# Side-chain swaps in a nanobody against CARD16

Target, isoform 2 of caspase recruitment domain-containing protein 16 (CARD16): MADKVLKEKRKLFIHSMGEGTINGLLDELLQTRVLNQEEMEKVKRENATVMDKTRALIDSVIPKGAQACQICITYICEEDSYLAETLGLSAGPIPGN

Starting nanobody: QVQLVETGGGLVQPGGSLRLSCTASGFTIIYFPMNWVRQAPGKGLEWLSGIYGIEGNIYYADSVKGRFTISRDNAKNTLYLQMNSLQPDDTAVYFCAKQKHYTGRPGDISVLDIWGQGTQVTVSS

Predicted complex (target, then binder):
Amino acid sequence: MADKVLKEKRKLFIHSMGEGTINGLLDELLQTRVLNQEEMEKVKRENATVMDKTRALIDSVIPKGAQACQICITYICEEDSYLAETLGLSAGPIPGN
Amino acid sequence: QVQLVETGGGLVQPGGSLRLSCTASGFTIIYFPMNWVRQAPGKGLEWLSGIYGIEGNIYYADSVKGRFTISRDNAKNTLYLQMNSLQPDDTAVYFCAKQKHYTGRPGDISVLDIWGQGTQVTVSS
């Protein structure tokens, strides 16, 4: 469940997110209509730090369901391989041992 | 290095079956929309099926629904296409492909960024 992944990794997200990735993720969530313009602007305006913006973003997305959370995970895995690795989502050797 | 490698193609008689495999390296398939696409001789690309994300939502083109089954083995990072009741019109090169973002709708070939080399399927007497 993609929403379970975000819930379990919430603290690590907040401490590891960079400003470039959060801005790109907000644009992706607007384009896919997970967030509307007002929700996206609220995340940006009402939160001064990257950590606070990340907190607001994740807490806005989780209640929107598994598909919304999946869009976040897919974006991060494609666009920020360092963050994906830190979160345990990295593309690595084929698991199976 | 991101790579997709298809195997399992070959020659089969009409009515026969084949199972294609696509092994991914450099990324984990459950985090992305994964797709099968084919190209028949002298024709354009035709999207066939997809299995998308952690939930594994499955989609089929009408032309193959009921005959083809998409699946994956997450431990092997491998995507499969089981093809049954094959007919000469199914003769094509079959590709697996990765979509980089959740954009568009299932079947949008224009958003597929990483493709395998393809595997030839020939259905002939």

The site centres on the target's helical stretch from Gln67 to Glu79, flanked by its Met1, Ala2, Glu28 and the loop around Leu89. The binder's CDR1 lies against that helix and loop, CDR2 reaches the target's N-terminus, and CDR3 follows the helix to its acidic end.

Every structure and outcome here is a computed prediction, and none is a laboratory measurement. Residues are numbered sequentially along each chain, without an antibody scheme, and all swaps are in the binder.

## Variant 1: F32V/K98N/D113I

Q: Is F32V/K98N/D113I predicted to weaken binding?

A: Yes, greatly. In the starting binder, Phe32 rests against target Thr74, Cys77 and Glu78. Binder Lys98 forms a salt bridge with that glutamate, and Asp113 sits nearby. The variant cannot be placed reliably. Losing the ring and the positive charge may outweigh any relief from removing the aspartate.

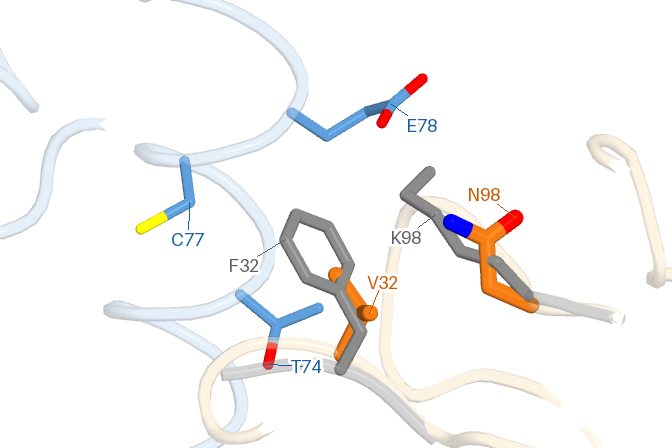
F32V/K98N laid onto the earlier pose, with old side chains gray, new ones orange, and target Thr74, Cys77 and Glu78 blue. These views use one predicted model apiece and draw its polar contacts as dashes; the text counts only contacts that most of the models share.

## Variant 2: H101N/Y102N/T103H

Q: What is the expected binding outcome of H101N/Y102N/T103H?

A: Probably much diminished binding. Binder His101 touches target Glu28, Tyr75 and Glu78 and hydrogen-bonds to Glu79. Binder Tyr102 covers target Gln67, Gln70, Ile71 and Thr74, while binder Thr103 only grazes target Glu28. No dependable complex emerges, perhaps because small asparagines cannot replace two rings.

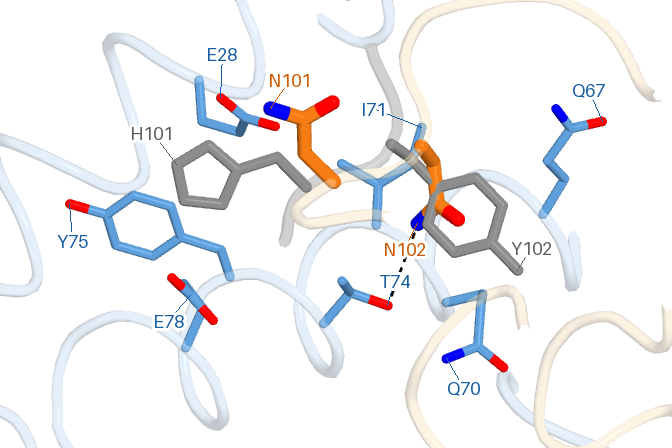
H101N/Y102N beside target Glu28, Gln70, Ile71, Thr74, Tyr75 and Glu78.

## Variant 3: E55S

Q: True or false: relative to the running best, E55S is predicted to favor binding.

A: False; it should strongly disfavor it. Binder Glu55 leans on target Met1, and with serine the binding mode becomes uncertain. That contact alone hardly explains so large a drop, though an acidic side chain may suit the target's positively charged N-terminus.

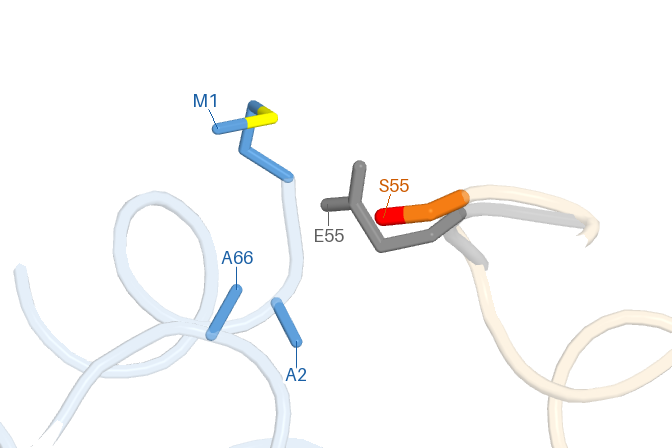
E55S laid onto the earlier pose, near target Met1, Ala2 and Ala66.

## Variant 4: G104P

Q: Categorise the prediction for G104P: affinity-enhancing, affinity-reducing, or affinity-neutral.

A: Affinity-enhancing, as modelled. Binder Gly104 has no consistent partner, whereas proline settles against target Gln67. Its ring adds contact surface and may also stiffen CDR3. G104P is carried forward.

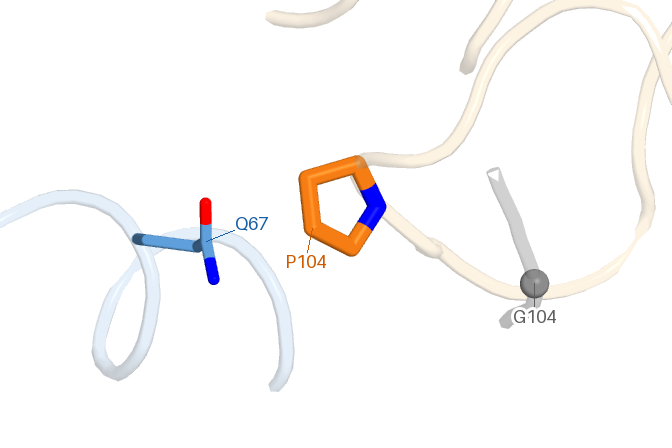
G104P beside target Gln67, with the old binder laid onto the new pose.

## Variant 5: Y31N/Y102F/P104N

Q: True or false: Y31N/Y102F/P104N is expected to make the nanobody a weaker binder.

A: True, it is predicted to be far weaker. Binder Tyr31 lies against target Ile73, Cys77 and Leu89, with backbone hydrogen bonds to Gln70 and Thr74. The swaps remove this ring, the binder's Tyr102 hydroxyl and the proline touching target Gln67. The resulting placement is unreliable, and this variant cannot apportion the blame.

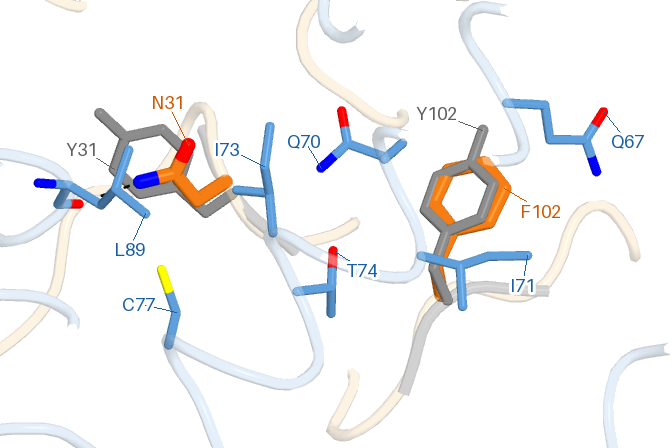
Y31N/Y102F among target Gln67, Gln70, Ile71, Ile73, Cys77 and Leu89.

## Variant 6: N57D/Q99E/H101F

Q: What's the computed binding outcome of N57D/Q99E/H101F?

A: A large reduction. Binder Asn57 and Gln99 make no lasting contacts, but binder His101 hydrogen-bonds to target Glu79, which a phenyl ring cannot do. No convincing pose remains. The added negative charges may also suit this acidic site poorly.

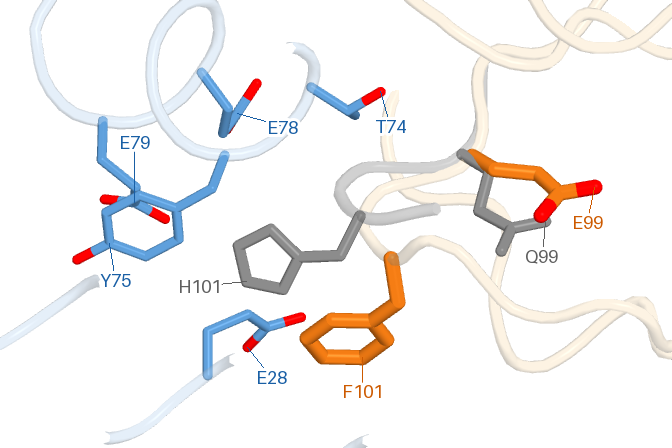
Q99E/H101F laid onto the earlier pose, near target Glu28, Tyr75, Glu78 and Glu79.

## Variant 7: Y102F

Q: Does Y102F weaken predicted binding?

A: No, it is predicted to strengthen it. Binder Phe102 covers target Gln67, Gln70, Ile71 and Thr74 just as tyrosine does. The hydroxyl seems dispensable, but the unchanged contacts do not explain the gain. Y102F joins G104P in the running best.

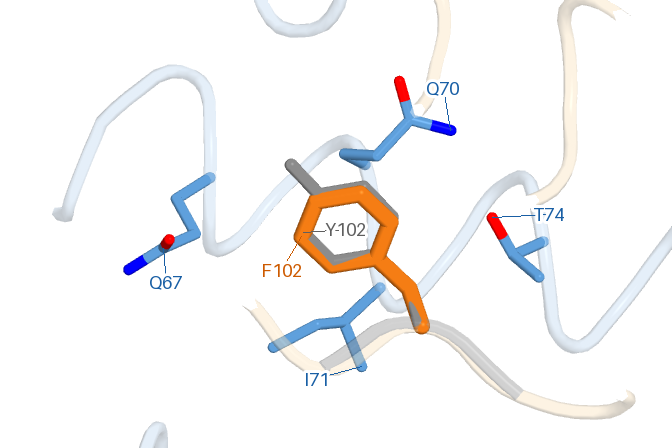
Y102F against target Gln67, Gln70, Ile71 and Thr74.

## Variant 8: H101R

Q: What is the expected binding outcome of H101R?

A: Probably diminished binding. Binder His101 contacts target Glu78 and Glu79, while arginine reaches target Tyr75 and forms salt bridges with Glu28 and Glu79. However, binder Ile54, Phe102 and Pro104 lose touch with target Ile73, Ile71 and Gln67, respectively. The lost packing may cost more than the bridges repay.

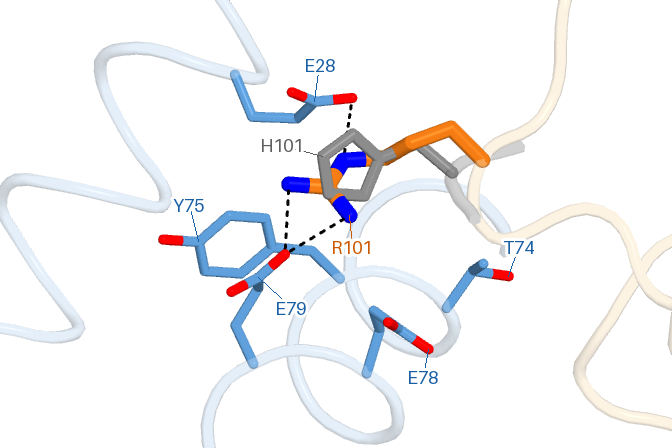
H101R among target Glu28, Thr74, Tyr75, Glu78 and Glu79.

## Variant 9: G26I

Q: True or false: relative to the running best, G26I is predicted to favor binding.

A: False; it should disfavor it. Binder Gly26 brushes target Ala91, and isoleucine finds no stable partner. Binder Thr28 gains packing against that alanine, but binder Glu55 loses a hydrogen bond to the target's Ala2 backbone. A branched residue may distort CDR1 here.

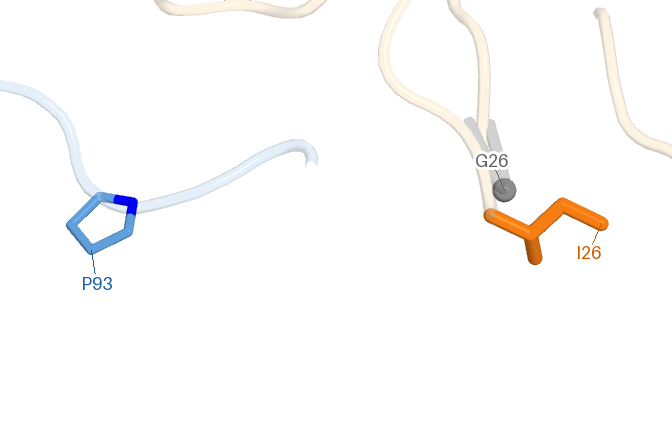
G26I with target Pro93.

## Variant 10: Y31M

Q: Categorise the prediction for Y31M: affinity-enhancing, affinity-reducing, or affinity-neutral.

A: Sharply affinity-reducing, as modelled. This swap alone leaves the binder without a trustworthy pose. Flexible methionine, although hydrophobic, apparently cannot stand in for tyrosine's flat ring against target Ile73, Cys77 and Leu89.

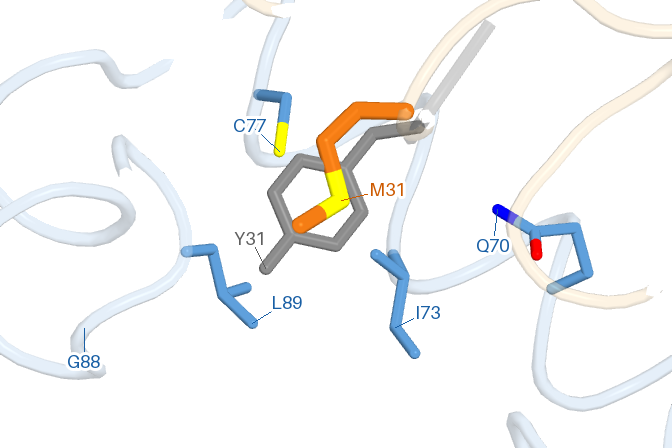
Y31M beside target Gln70, Ile73, Cys77, Gly88 and Leu89.

## Variant 11: E55S/K100R/F102Y

Q: True or false: E55S/K100R/F102Y is expected to make the nanobody a weaker binder.

A: True, predicted binding falls steeply. In the running best, Glu55 engages target Met1 and Ala2, binder Lys100 touches target Glu78, and binder Phe102 covers the helix. The new contacts are uncertain. E55S, already harmful alone, is a plausible cause.

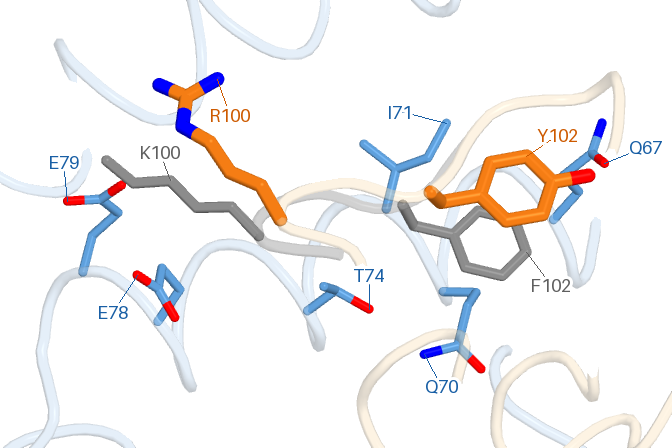
K100R/F102Y laid onto the earlier pose, near target Gln67, Ile71, Thr74 and Glu78.

## Variant 12: Y31H/E55A/K100R

Q: What's the computed binding outcome of Y31H/E55A/K100R?

A: A large reduction, with no well-defined complex. Histidine offers target Ile73 and Leu89 a smaller, more polar ring, and alanine removes the acid beside target Met1. Either could be responsible, while arginine's effect beside target Glu78 cannot be separated out.

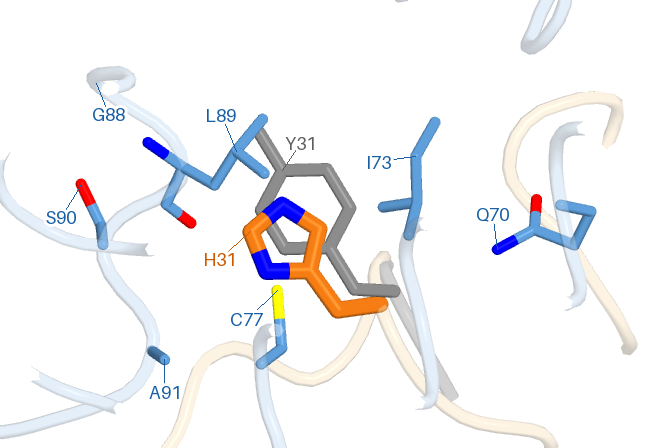
Y31H laid onto the earlier pose, near target Ile73, Cys77 and Leu89.

## Variant 13: H101R/D113N

Q: Does H101R/D113N weaken predicted binding?

A: No, it is predicted to strengthen it. Binder Arg101 again bridges target Glu28 and Glu79. Binder Asp113, a like charge near target Glu78, becomes a neutral asparagine that only skims it. Since H101R alone sets back the same running best, D113N makes the difference alongside arginine, probably by easing repulsion. Both swaps are kept.

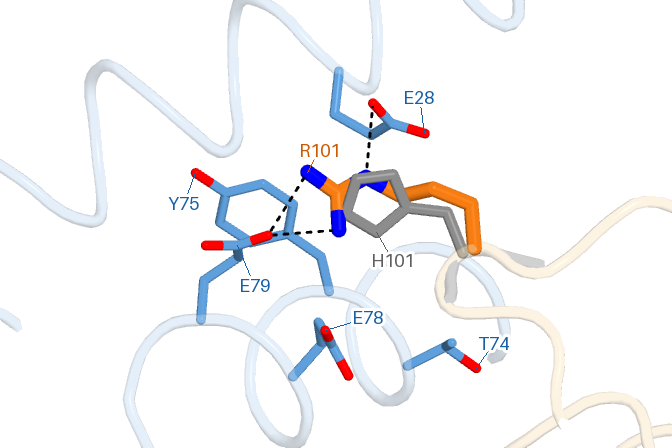
H101R with target Glu28, Thr74, Tyr75, Glu78 and Glu79.

## Variant 14: E55D

Q: What is the expected binding outcome of E55D?

A: Probably unchanged binding. Binder Asp55 still touches target Met1 and hydrogen-bonds to its backbone. Set beside E55S, this suggests that charge matters more than length. The running best keeps Glu55.

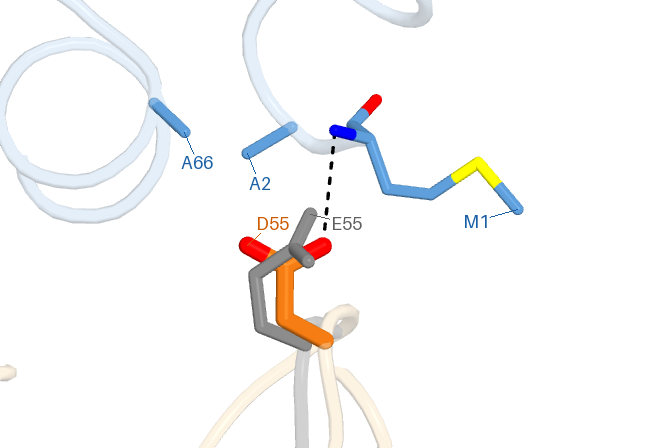
E55D near target Met1, Ala2 and Ala66.

## Variant 15: F102Y

Q: True or false: relative to the running best, F102Y is predicted to favor binding.

A: False; modelled binding barely shifts. Both rings cover target Gln67, Gln70, Ile71 and Thr74, so phenylalanine's earlier advantage seems to depend on the surrounding sequence. Binder Phe102 stays.

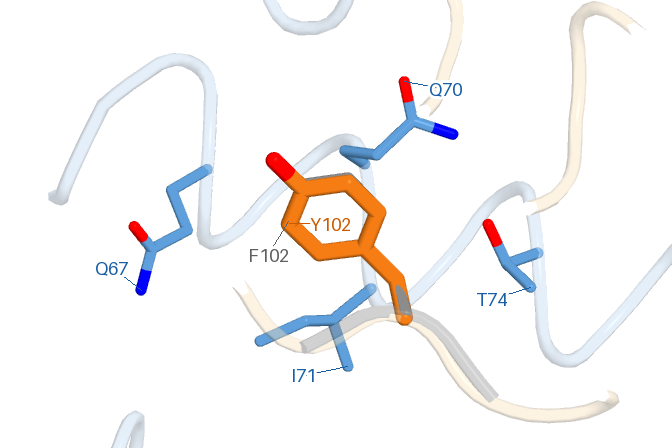
F102Y against target Gln67, Gln70, Ile71 and Thr74.

## Variant 16: I30V/R101N/F102L

Q: Categorise the prediction for I30V/R101N/F102L: affinity-enhancing, affinity-reducing, or affinity-neutral.

A: Strongly affinity-reducing, as modelled, with no clear pose. Binder Ile30 scarcely reaches target Gln70, so the likelier causes are the loss of the binder's Arg101 salt bridges and its Phe102 ring.

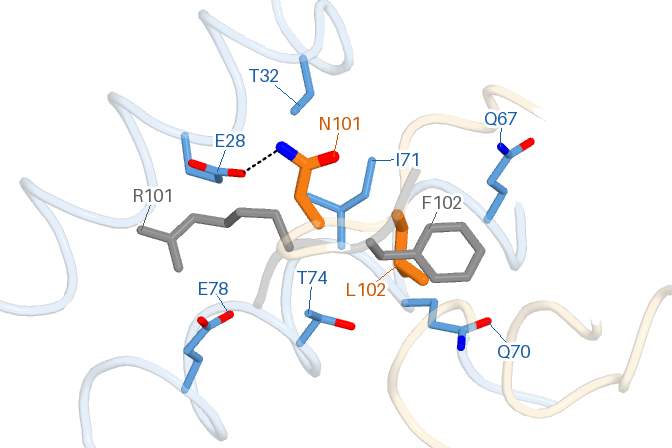
R101N/F102L among target Glu28, Gln67, Gln70, Ile71, Thr74 and Glu78.

## Variant 17: T28A/R105E/I109L

Q: True or false: T28A/R105E/I109L is expected to make the nanobody a weaker binder.

A: False, it is predicted to be stronger. Binder Thr28 hydrogen-bonds to the backbone of target Ala91, whereas alanine simply nestles against that residue. Binder positions 105 and 109 have no persistent target contact before or after, so the contacts leave the gain unexplained. All three swaps are kept.

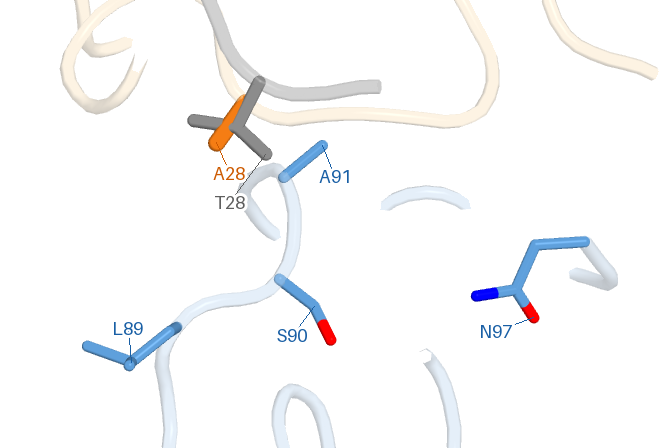
T28A near target Leu89, Ser90, Ala91 and Asn97.

## The overall best design

The best design carries T28A/H101R/Y102F/G104P/R105E/I109L/D113N. It is predicted to bind far better than the start, with a confidently modelled interface.

Final sequence: QVQLVETGGGLVQPGGSLRLSCTASGFAIIYFPMNWVRQAPGKGLEWLSGIYGIEGNIYYADSVKGRFTISRDNAKNTLYLQMNSLQPDDTAVYFCAKQKRFTPEPGDLSVLNIWGQGTQVTVSS

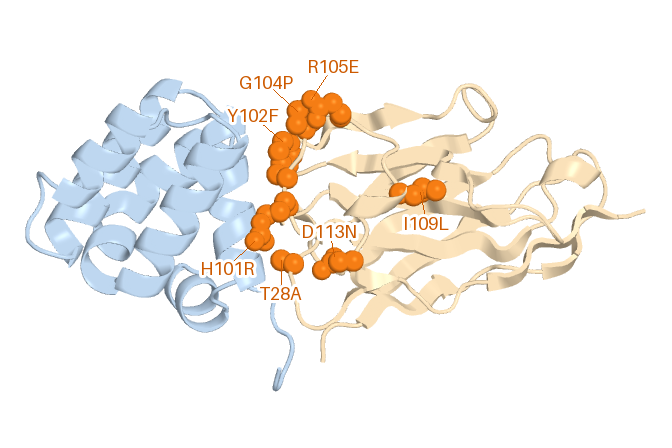
The final complex, with the target pale blue, the binder pale orange and side chains that differ from the start as orange spheres.

## What this target wants

The predictions favor aromatic rings along the target helix: binder Tyr31 against target Ile73, Cys77 and Leu89, and phenylalanine or tyrosine at binder position 102. Proline at 104 adds packing against target Gln67. Binder Phe32 and Ile54 also line the interface, though neither is tested alone.

For target Glu28, Glu78 and Glu79, the predictions favor a positive binder face, with Lys98 and Lys100 retained and Arg101 paired with neutral Asn113. Near the target's N-terminus they favor an acid, either glutamate or aspartate, at binder position 55.

They disfavor giving up the binder's Tyr31 ring, serine at 55, isoleucine at 26, and introducing Arg101 while Asp113 remains. Combined swaps that strip the aromatic ring from position 32 or 102 also fare poorly.